# Changing a minibinder one side chain at a time

The target is an HTH araC/xylS-type domain-containing protein.

Target sequence: MKEKRVSALNAEIAEKRRLMRAAYGKACISPTELAAEVGYSPHARFGDMWAQRNGIPPVQLGPRKRVYEIDLVAKAIVQARGMC

Starting binder sequence: SKVEEFLRRVREILRDDPELFREYEEKFRRAKSLKELENVLARLIMRAPSPRDVHRVMHAFIEIFYNQ

Predicted structure:
């Protein structure tokens, strides 16, 4: 019972990762893309807030440029469940 | 005002933690710009008890300050 539930959760995470990588065509998404993905207005600030609350560190590409790894975002989305 | 409408919504969303609401109520009222409101919001959502509360507060903020 416990092993089947964990396997189902891992399968859900893997599927979300696959769907997001296919949708964006890349391994990382911008804060704006993250906001839209989780159902907010597509403003970078809301994506950053979501990432911070969910413990997802940015990948800093420059002083004002940050992205978020899809594999971490997808996992957090599936784990959170209360986003809607 | 939009801030008072937002605070009414947040009071209900956080009704099980009224001290958290009171801590942030005045901070939202003192904000003088959308940017300052967003700064206060960012701090509040780090403290909200559950992902559902975060979701509800964020959508209330967006609805009131971005969709009205």
């Amino acid at each position: 019972m416990k092993e089947k539930r964990v396997s189902a959760l891992n399968a859900e995470i893997a599927e979300k990762r696959r769907l997001m990588r296919a949708a964006y065509g890349k391994a990382c998404i911008s804060p704006t893309e993250l906001a839209a993905e989780v159902g907010y207005s597509p403003h970078a600030r809301f994506g950053d807030m979501w990432a911070q609350r969910n413990g997802i560190p940015p990948v800093q590409l420059g002083p004002r440029k940050r992205v978020y790894e899809i594999d971490l975002v997808a996992k957090a989305i599936v784990q959170a469940r209360g986003m809607c | 005002s939009k801030v008072e409408e937002f605070l009414r919504r947040v009071r209900e969303i956080l009704r099980d933690d009224p001290e958290l609401f009171r801590e942030y109520e005045e901070k939202f009222r003192r904000a003088k710009s959308l940017k300052e409101l967003e700064n206060v919001l960012a701090r509040l959502i780090m403290r909200a008890p559950s992902p559902r509360d975060v979701h509800r507060v964020m959508h209330a903020f967006i609805e009131i300050f971005y969709n009205q």

The structures and binding effects described here may be plausible, but all are computed, not measured.

## 1. What does Y to F at position 66 do?

The binder's Y66, in helix 4, rests against the target's H43 and F46. Removing its hydroxyl is predicted to be neutral. Phenylalanine touches the same residues, suggesting that the hydroxyl adds little. The starting sequence remains the best design so far.

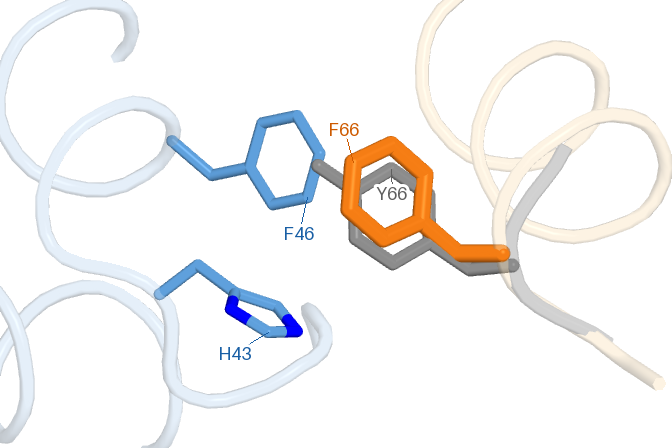
Y to F at position 66, with the old side chain in gray, the new one in orange, and target residues H43 and F46 in blue. Throughout, dashed lines are the polar contacts of just the one model drawn; the text goes by what most predictions agree on, which may be fewer bonds.

## 2. How does A to L at position 42 fare?

In binder helix 3, A42 touches the target's M49. The change is favored by the calculation, and this candidate becomes the best design so far. Leucine keeps that contact and reaches target Q52, while binder E38 also meets M49. The larger side chain probably covers surface that alanine leaves open.

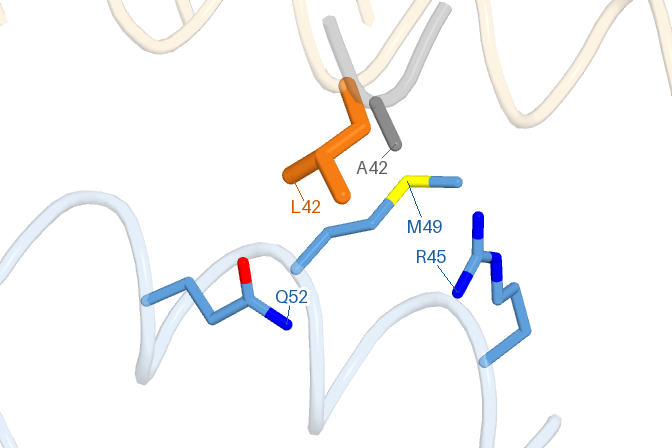
A to L at position 42, with target R45, M49 and Q52.

## 3. What about V to I at position 54?

The binder's V54 lies in helix 4, against target R53. Predicted binding is weaker with isoleucine, so valine stays. The new residue still touches R53, and the contacts alone do not explain the loss. There may be little room for an extra carbon.

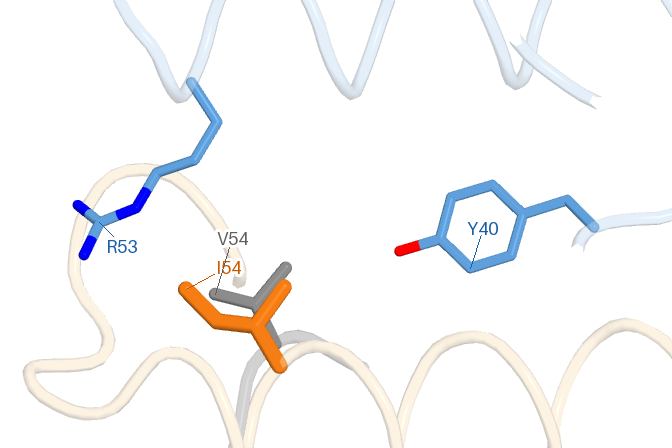
V to I at position 54, beside target Y40 and R53.

## 4. What follows from A to L at position 48?

From the loop between binder helices 3 and 4, A48 makes a backbone hydrogen bond to target R53. The change is strongly disfavored by the calculation and is dropped. That bond survives, but binder I45 loses contact with target M49, so the added bulk may disturb the neighboring helix.

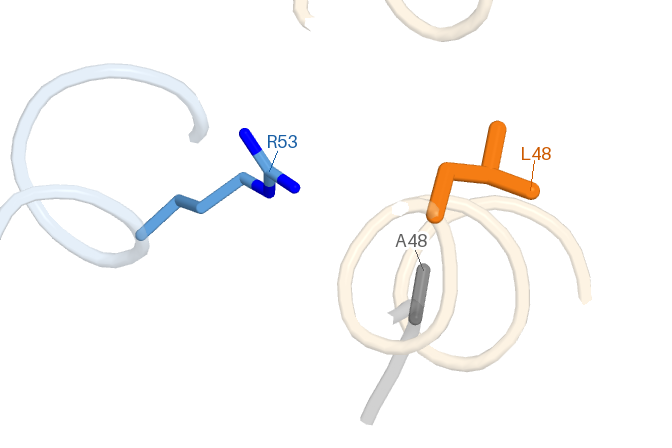
A to L at position 48, with target R53.

## 5. Does E to L at position 38 matter?

At this stage, E38 in binder helix 3 leans on target R45 and M49. Predicted binding is about the same with leucine, and glutamate stays. Leucine touches only R45, while elsewhere binder R52 meets target C84. The charge appears dispensable in this arrangement.

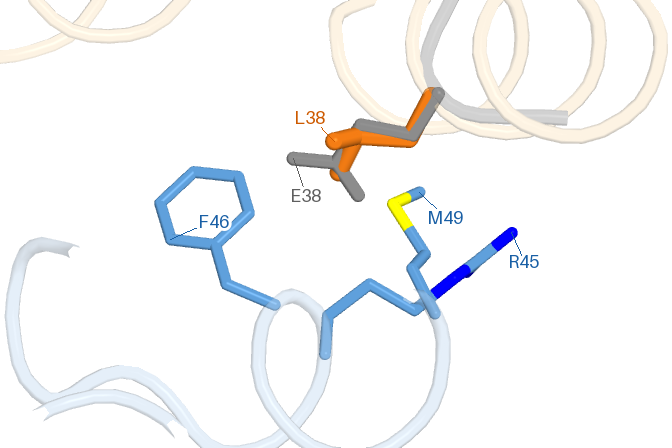
E to L at position 38, near target R45, F46 and M49.

## 6. What happens with F to H at position 61?

The binder's F61, in helix 4, only grazes target F46. The predicted effect is strongly negative, and the candidate is discarded. It has no reliable modelled placement on the target, so its contacts cannot be read. Phenylalanine may support the binder's own hydrophobic core in a way the more polar histidine cannot.

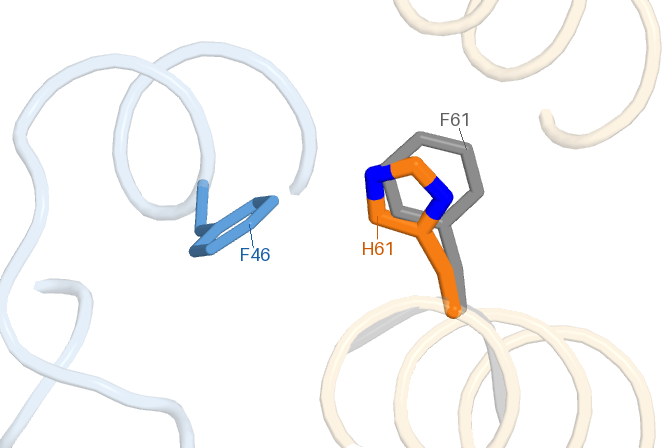
F to H at position 61, laid onto the earlier design's pose beside target F46.

## 7. Where does P to N at position 51 lead?

Early in binder helix 4, P51 sits against target A80 and M83. The change is predicted to be beneficial and joins L42 in the best design so far. Asparagine trades those contacts for a hydrogen bond to target R53. Its amide probably helps hold an arginine that the binder's backbone already engages.

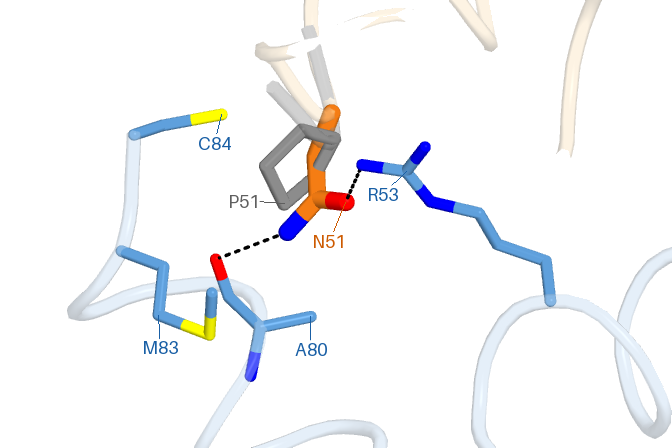
P to N at position 51, with target R53, A80, M83 and C84.

## 8. What is the effect of I to A at position 62?

The binder's I62, in helix 4, contacts target Y40 and F46. Predicted binding is stronger with alanine, making this the best design so far.

Alanine touches only F46, but binder L41 now reaches that ring too. Binder H55 gains a hydrogen bond to the target's G39 backbone, and binder Q68 bonds to target S41. Meanwhile, target Y40 loses its hydrogen bond with H55 and its contact with binder H59, and binder E38 leaves target M49. The smaller side chain may let the helices settle differently.

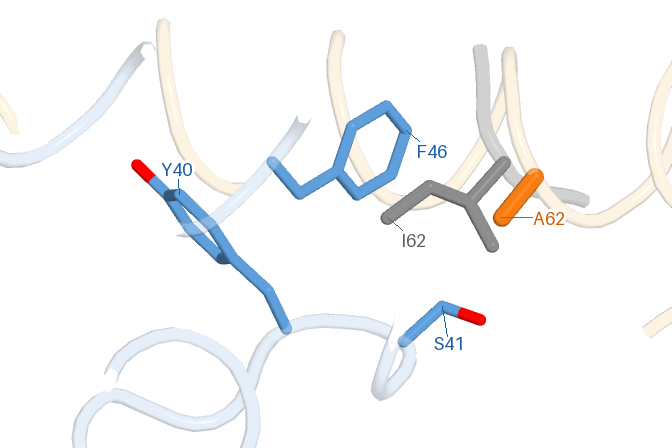
I to A at position 62, with target Y40, S41 and F46.

## 9. How does Q to E at position 68 compare?

The binder's terminal Q68 forms hydrogen bonds with target S41 and H43. The predicted effect is neutral, so glutamine is retained. Glutamate preserves the bonds and also rests against H43, suggesting that hydrogen bonding matters more here than charge.

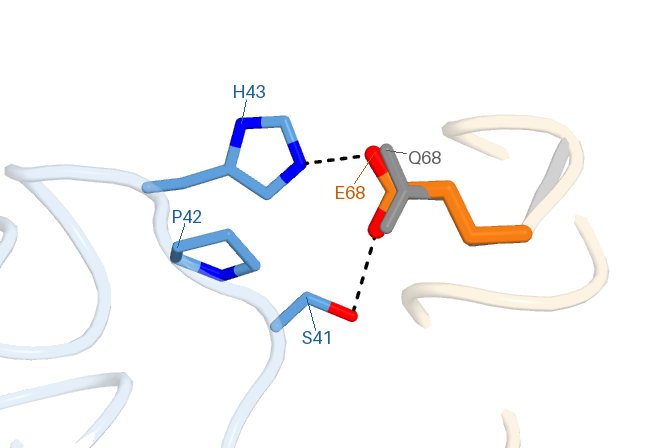
Q to E at position 68, beside target S41, P42 and H43.

## 10. What does I to F at position 45 do?

In binder helix 3, I45 touches target M49 and makes a backbone hydrogen bond to target R53. Predicted binding is much weaker, and isoleucine stays. Phenylalanine keeps those interactions and adds target Y40 and W50, but binder L41 loses M49, L42 loses target Q52, and H55 loses its bond to target G39. The ring probably wedges its neighbors away from the target.

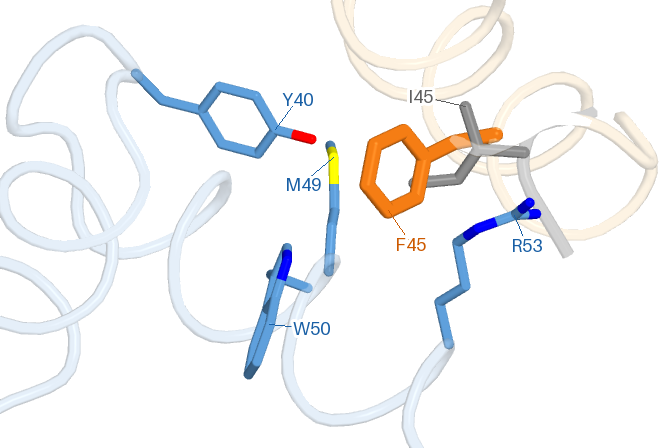
I to F at position 45, among target Y40, M49, W50 and R53.

## 11. What about L to E at position 42?

The binder's L42 lies across target M49 and Q52. This candidate is disfavored by the calculation and set aside. Glutamate retains those partners and adds a salt bridge to target R45, while binder H55 loses its bond to target G39. The bridge may not repay the cost of stripping water from a charge beside methionine.

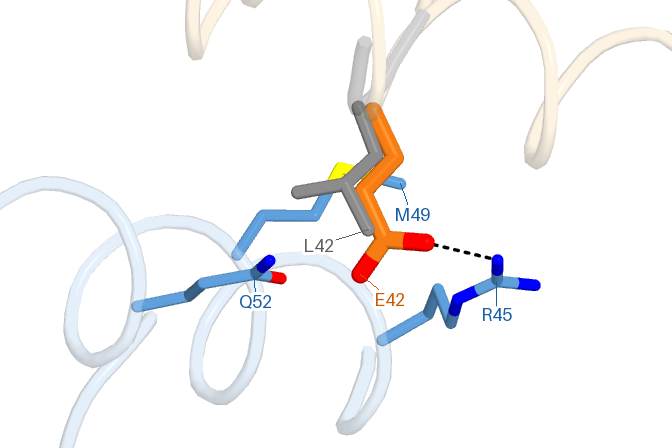
L to E at position 42, with target R45, M49 and Q52.

## 12. How does P to I at position 49 fare?

The binder's loop residue P49 makes a backbone hydrogen bond to target R53. The calculation neither favors nor disfavors the change, so proline remains. Isoleucine makes the same bond, although binder A48 loses its own. A contact made through the backbone plausibly leaves this side chain some freedom.

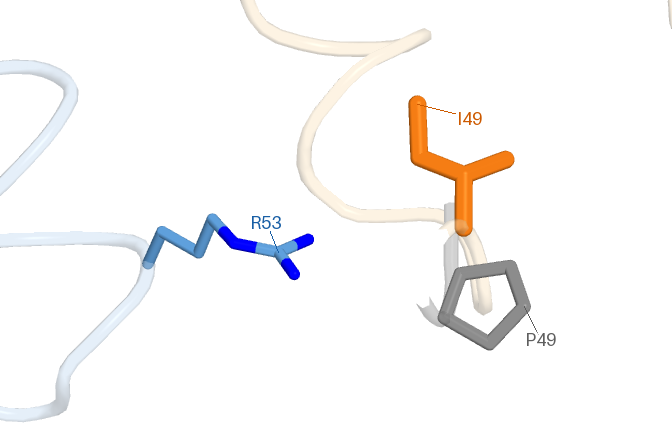
P to I at position 49, next to target R53.

## 13. Does Q to L at position 68 matter?

At the binder's tail, Q68 is hydrogen bonded to target S41 and H43. The change is predicted to be deleterious and is not kept. Leucine only brushes those residues, and binder H55 now touches target G39 without bonding to it. Since glutamate is tolerated here, the likely problem is losing a polar side chain.

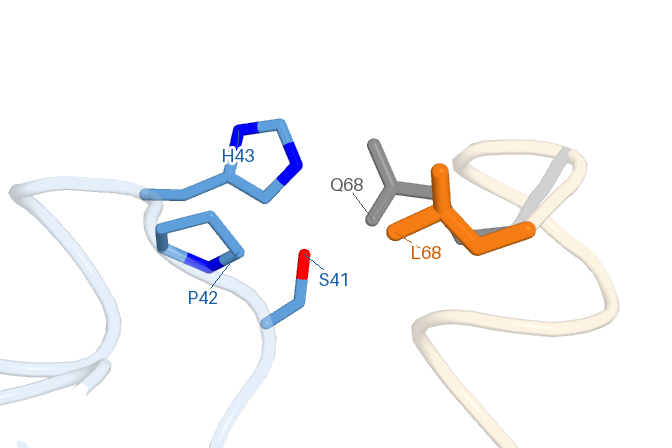
Q to L at position 68, with target S41, P42 and H43.

## 14. Where does L to G at position 42 lead?

Binder L42 reaches from helix 3 to target M49 and Q52. The predicted effect is negative, so leucine stays. Glycine hardly meets M49, and the bond from binder H55 to target G39 disappears. Lost nonpolar contact is the likely cause, perhaps compounded by glycine's tendency to loosen helices.

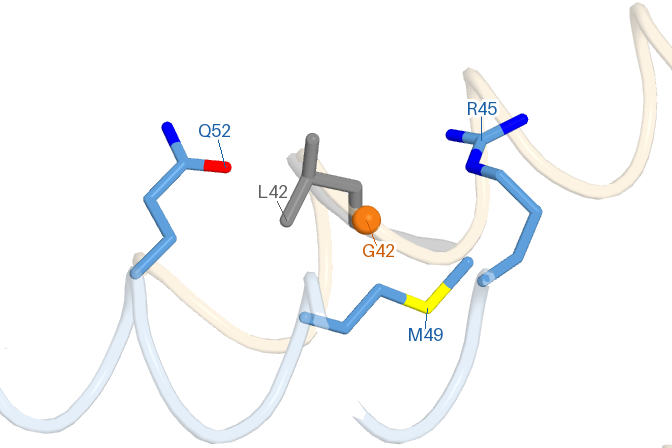
L to G at position 42, near target R45, M49 and Q52.

## 15. What is the effect of N to W at position 51?

The binder's N51, in helix 4, has a hydrogen bond to target R53. Tryptophan is predicted to be highly deleterious and is rejected. It spreads over target W50, R53, N54 and A80 but loses that bond, while binder H55 switches its hydrogen bond from target G39 to Y40. A compact polar partner seems to suit R53 better than a broad ring.

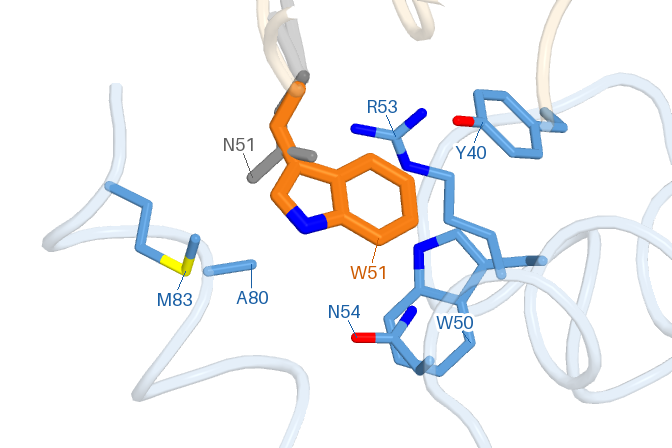
N to W at position 51, with target residues including W50, R53, N54 and A80.

## 16. What happens with H to G at position 55?

In binder helix 4, H55 bonds to the target's G39 backbone and rests on Y40. Predicted binding is essentially unchanged, and histidine is kept. Glycine scarcely reaches Y40, and binder Q68 loses its bond to target S41. These interactions appear expendable, so losing the G39 bond probably does not explain the earlier setbacks.

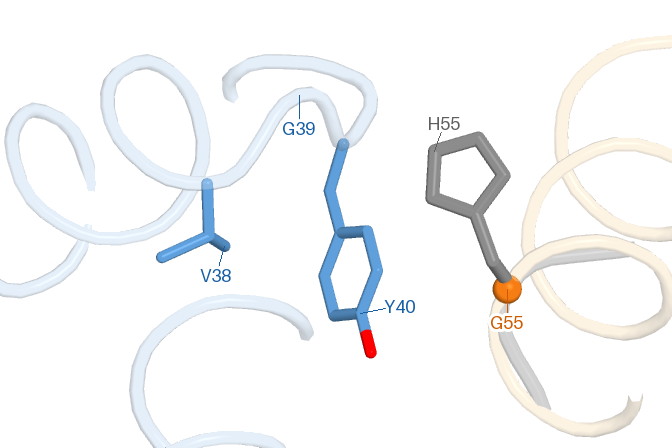
H to G at position 55, beside target V38, G39 and Y40.

## 17. What follows from Y to L at position 66?

Binder Y66 still meets target H43 and F46 from helix 4. This change is predicted to be neutral and is not carried forward. Leucine keeps the same partners, while binder E38 gains target M49 and binder L41 loses target F46. With phenylalanine also tolerated, a sizable hydrophobic group seems sufficient, aromatic or not.

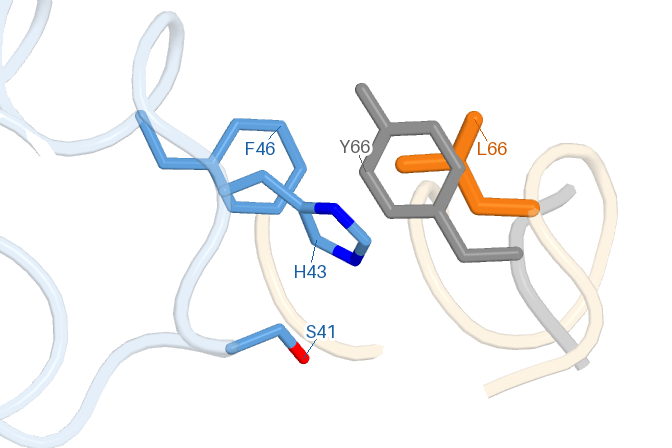
Y to L at position 66, with target S41, H43 and F46.

## 18. How does E to M at position 38 compare?

In the best design so far, E38 on helix 3 lies against target R45 and forms a salt bridge with it. Methionine is disfavored by the calculation, so glutamate remains.

The new side chain touches target R45, F46 and M49 but cannot form the bridge. Binder L41 loses F46, binder Q68 loses its bond to target S41, and binder H55 bonds to target Y40 instead of G39. The lost bridge may explain the contrast with leucine, which is neutral in an earlier design where glutamate makes no such bridge.

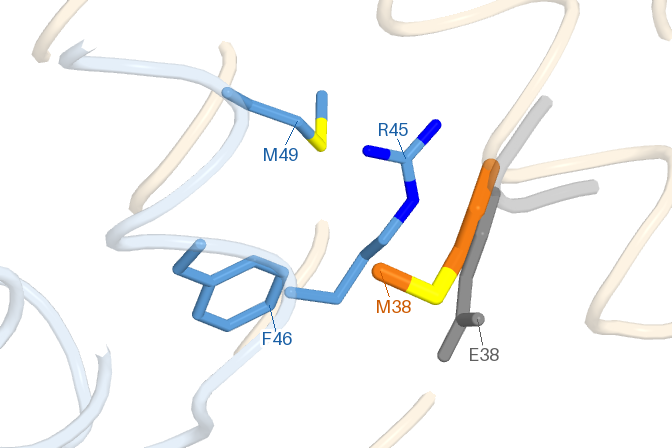
E to M at position 38, near target R45, F46 and M49.

## 19. What does V to D at position 54 do?

Binder V54 offers target R53 a small nonpolar surface on helix 4. Predicted binding is far weaker with aspartate, and the change is dropped. No dependable arrangement of the complex emerges, leaving no contacts to interpret. Although aspartate could in principle pair with arginine, this result and the isoleucine one suggest a snug, nonpolar site.

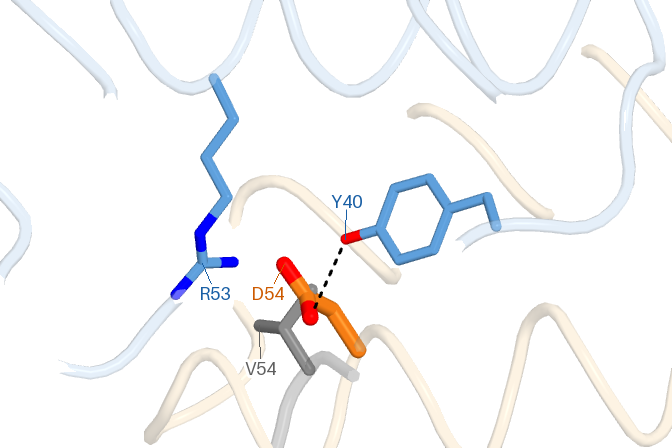
V to D at position 54, with target Y40 and R53.

## What the predictions favor

The best design overall is candidate 8: SKVEEFLRRVREILRDDPELFREYEEKFRRAKSLKELENVLLRLIMRAPSNRDVHRVMHAFAEIFYNQ

It combines A to L at position 42, P to N at position 51 and I to A at position 62. Its predicted binding is much stronger than the starting design's, and its interface is modelled with confidence.

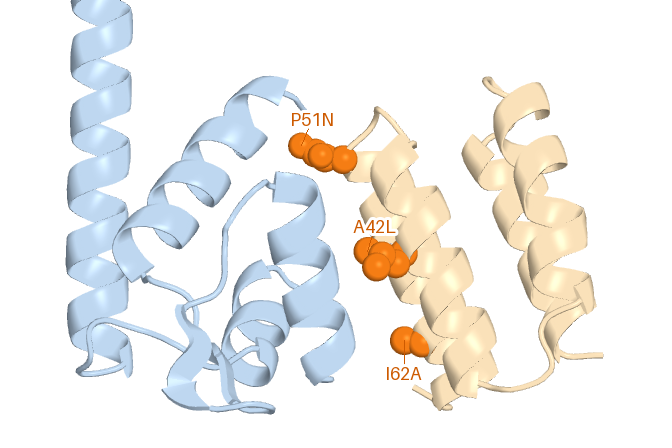
The final complex, with the target in pale blue, the binder in pale orange and the side chains that differ from the start as orange spheres.

The predictions favor a hydrophobic center over the target's Y40, F46 and M49, supplied by binder L41, L42, I45, M58, F61 and A62. Size matters at each site: among the residues tried, leucine is preferred at 42, isoleucine at 45, phenylalanine at 61 and the small alanine at 62.

Around that center, they favor well-placed polar partners. Target R53 is held by the binder's backbone at 45, 48 and 49 and by asparagine at 51, with binder M46 and V54 alongside. Target R45 pairs with binder E38 and N39, while target S41 and H43 suit glutamine or glutamate at 68. Binder positions 49, 55 and 66 tolerate the changes tried.

The calculations argue against extra bulk at binder positions 45, 48, 51 and 54, negative charge at 42 or 54, glycine at 42, histidine at 61, methionine at 38 and leucine at 68. On this target, they favor a side chain that fits among its neighbors over one that simply touches more residues.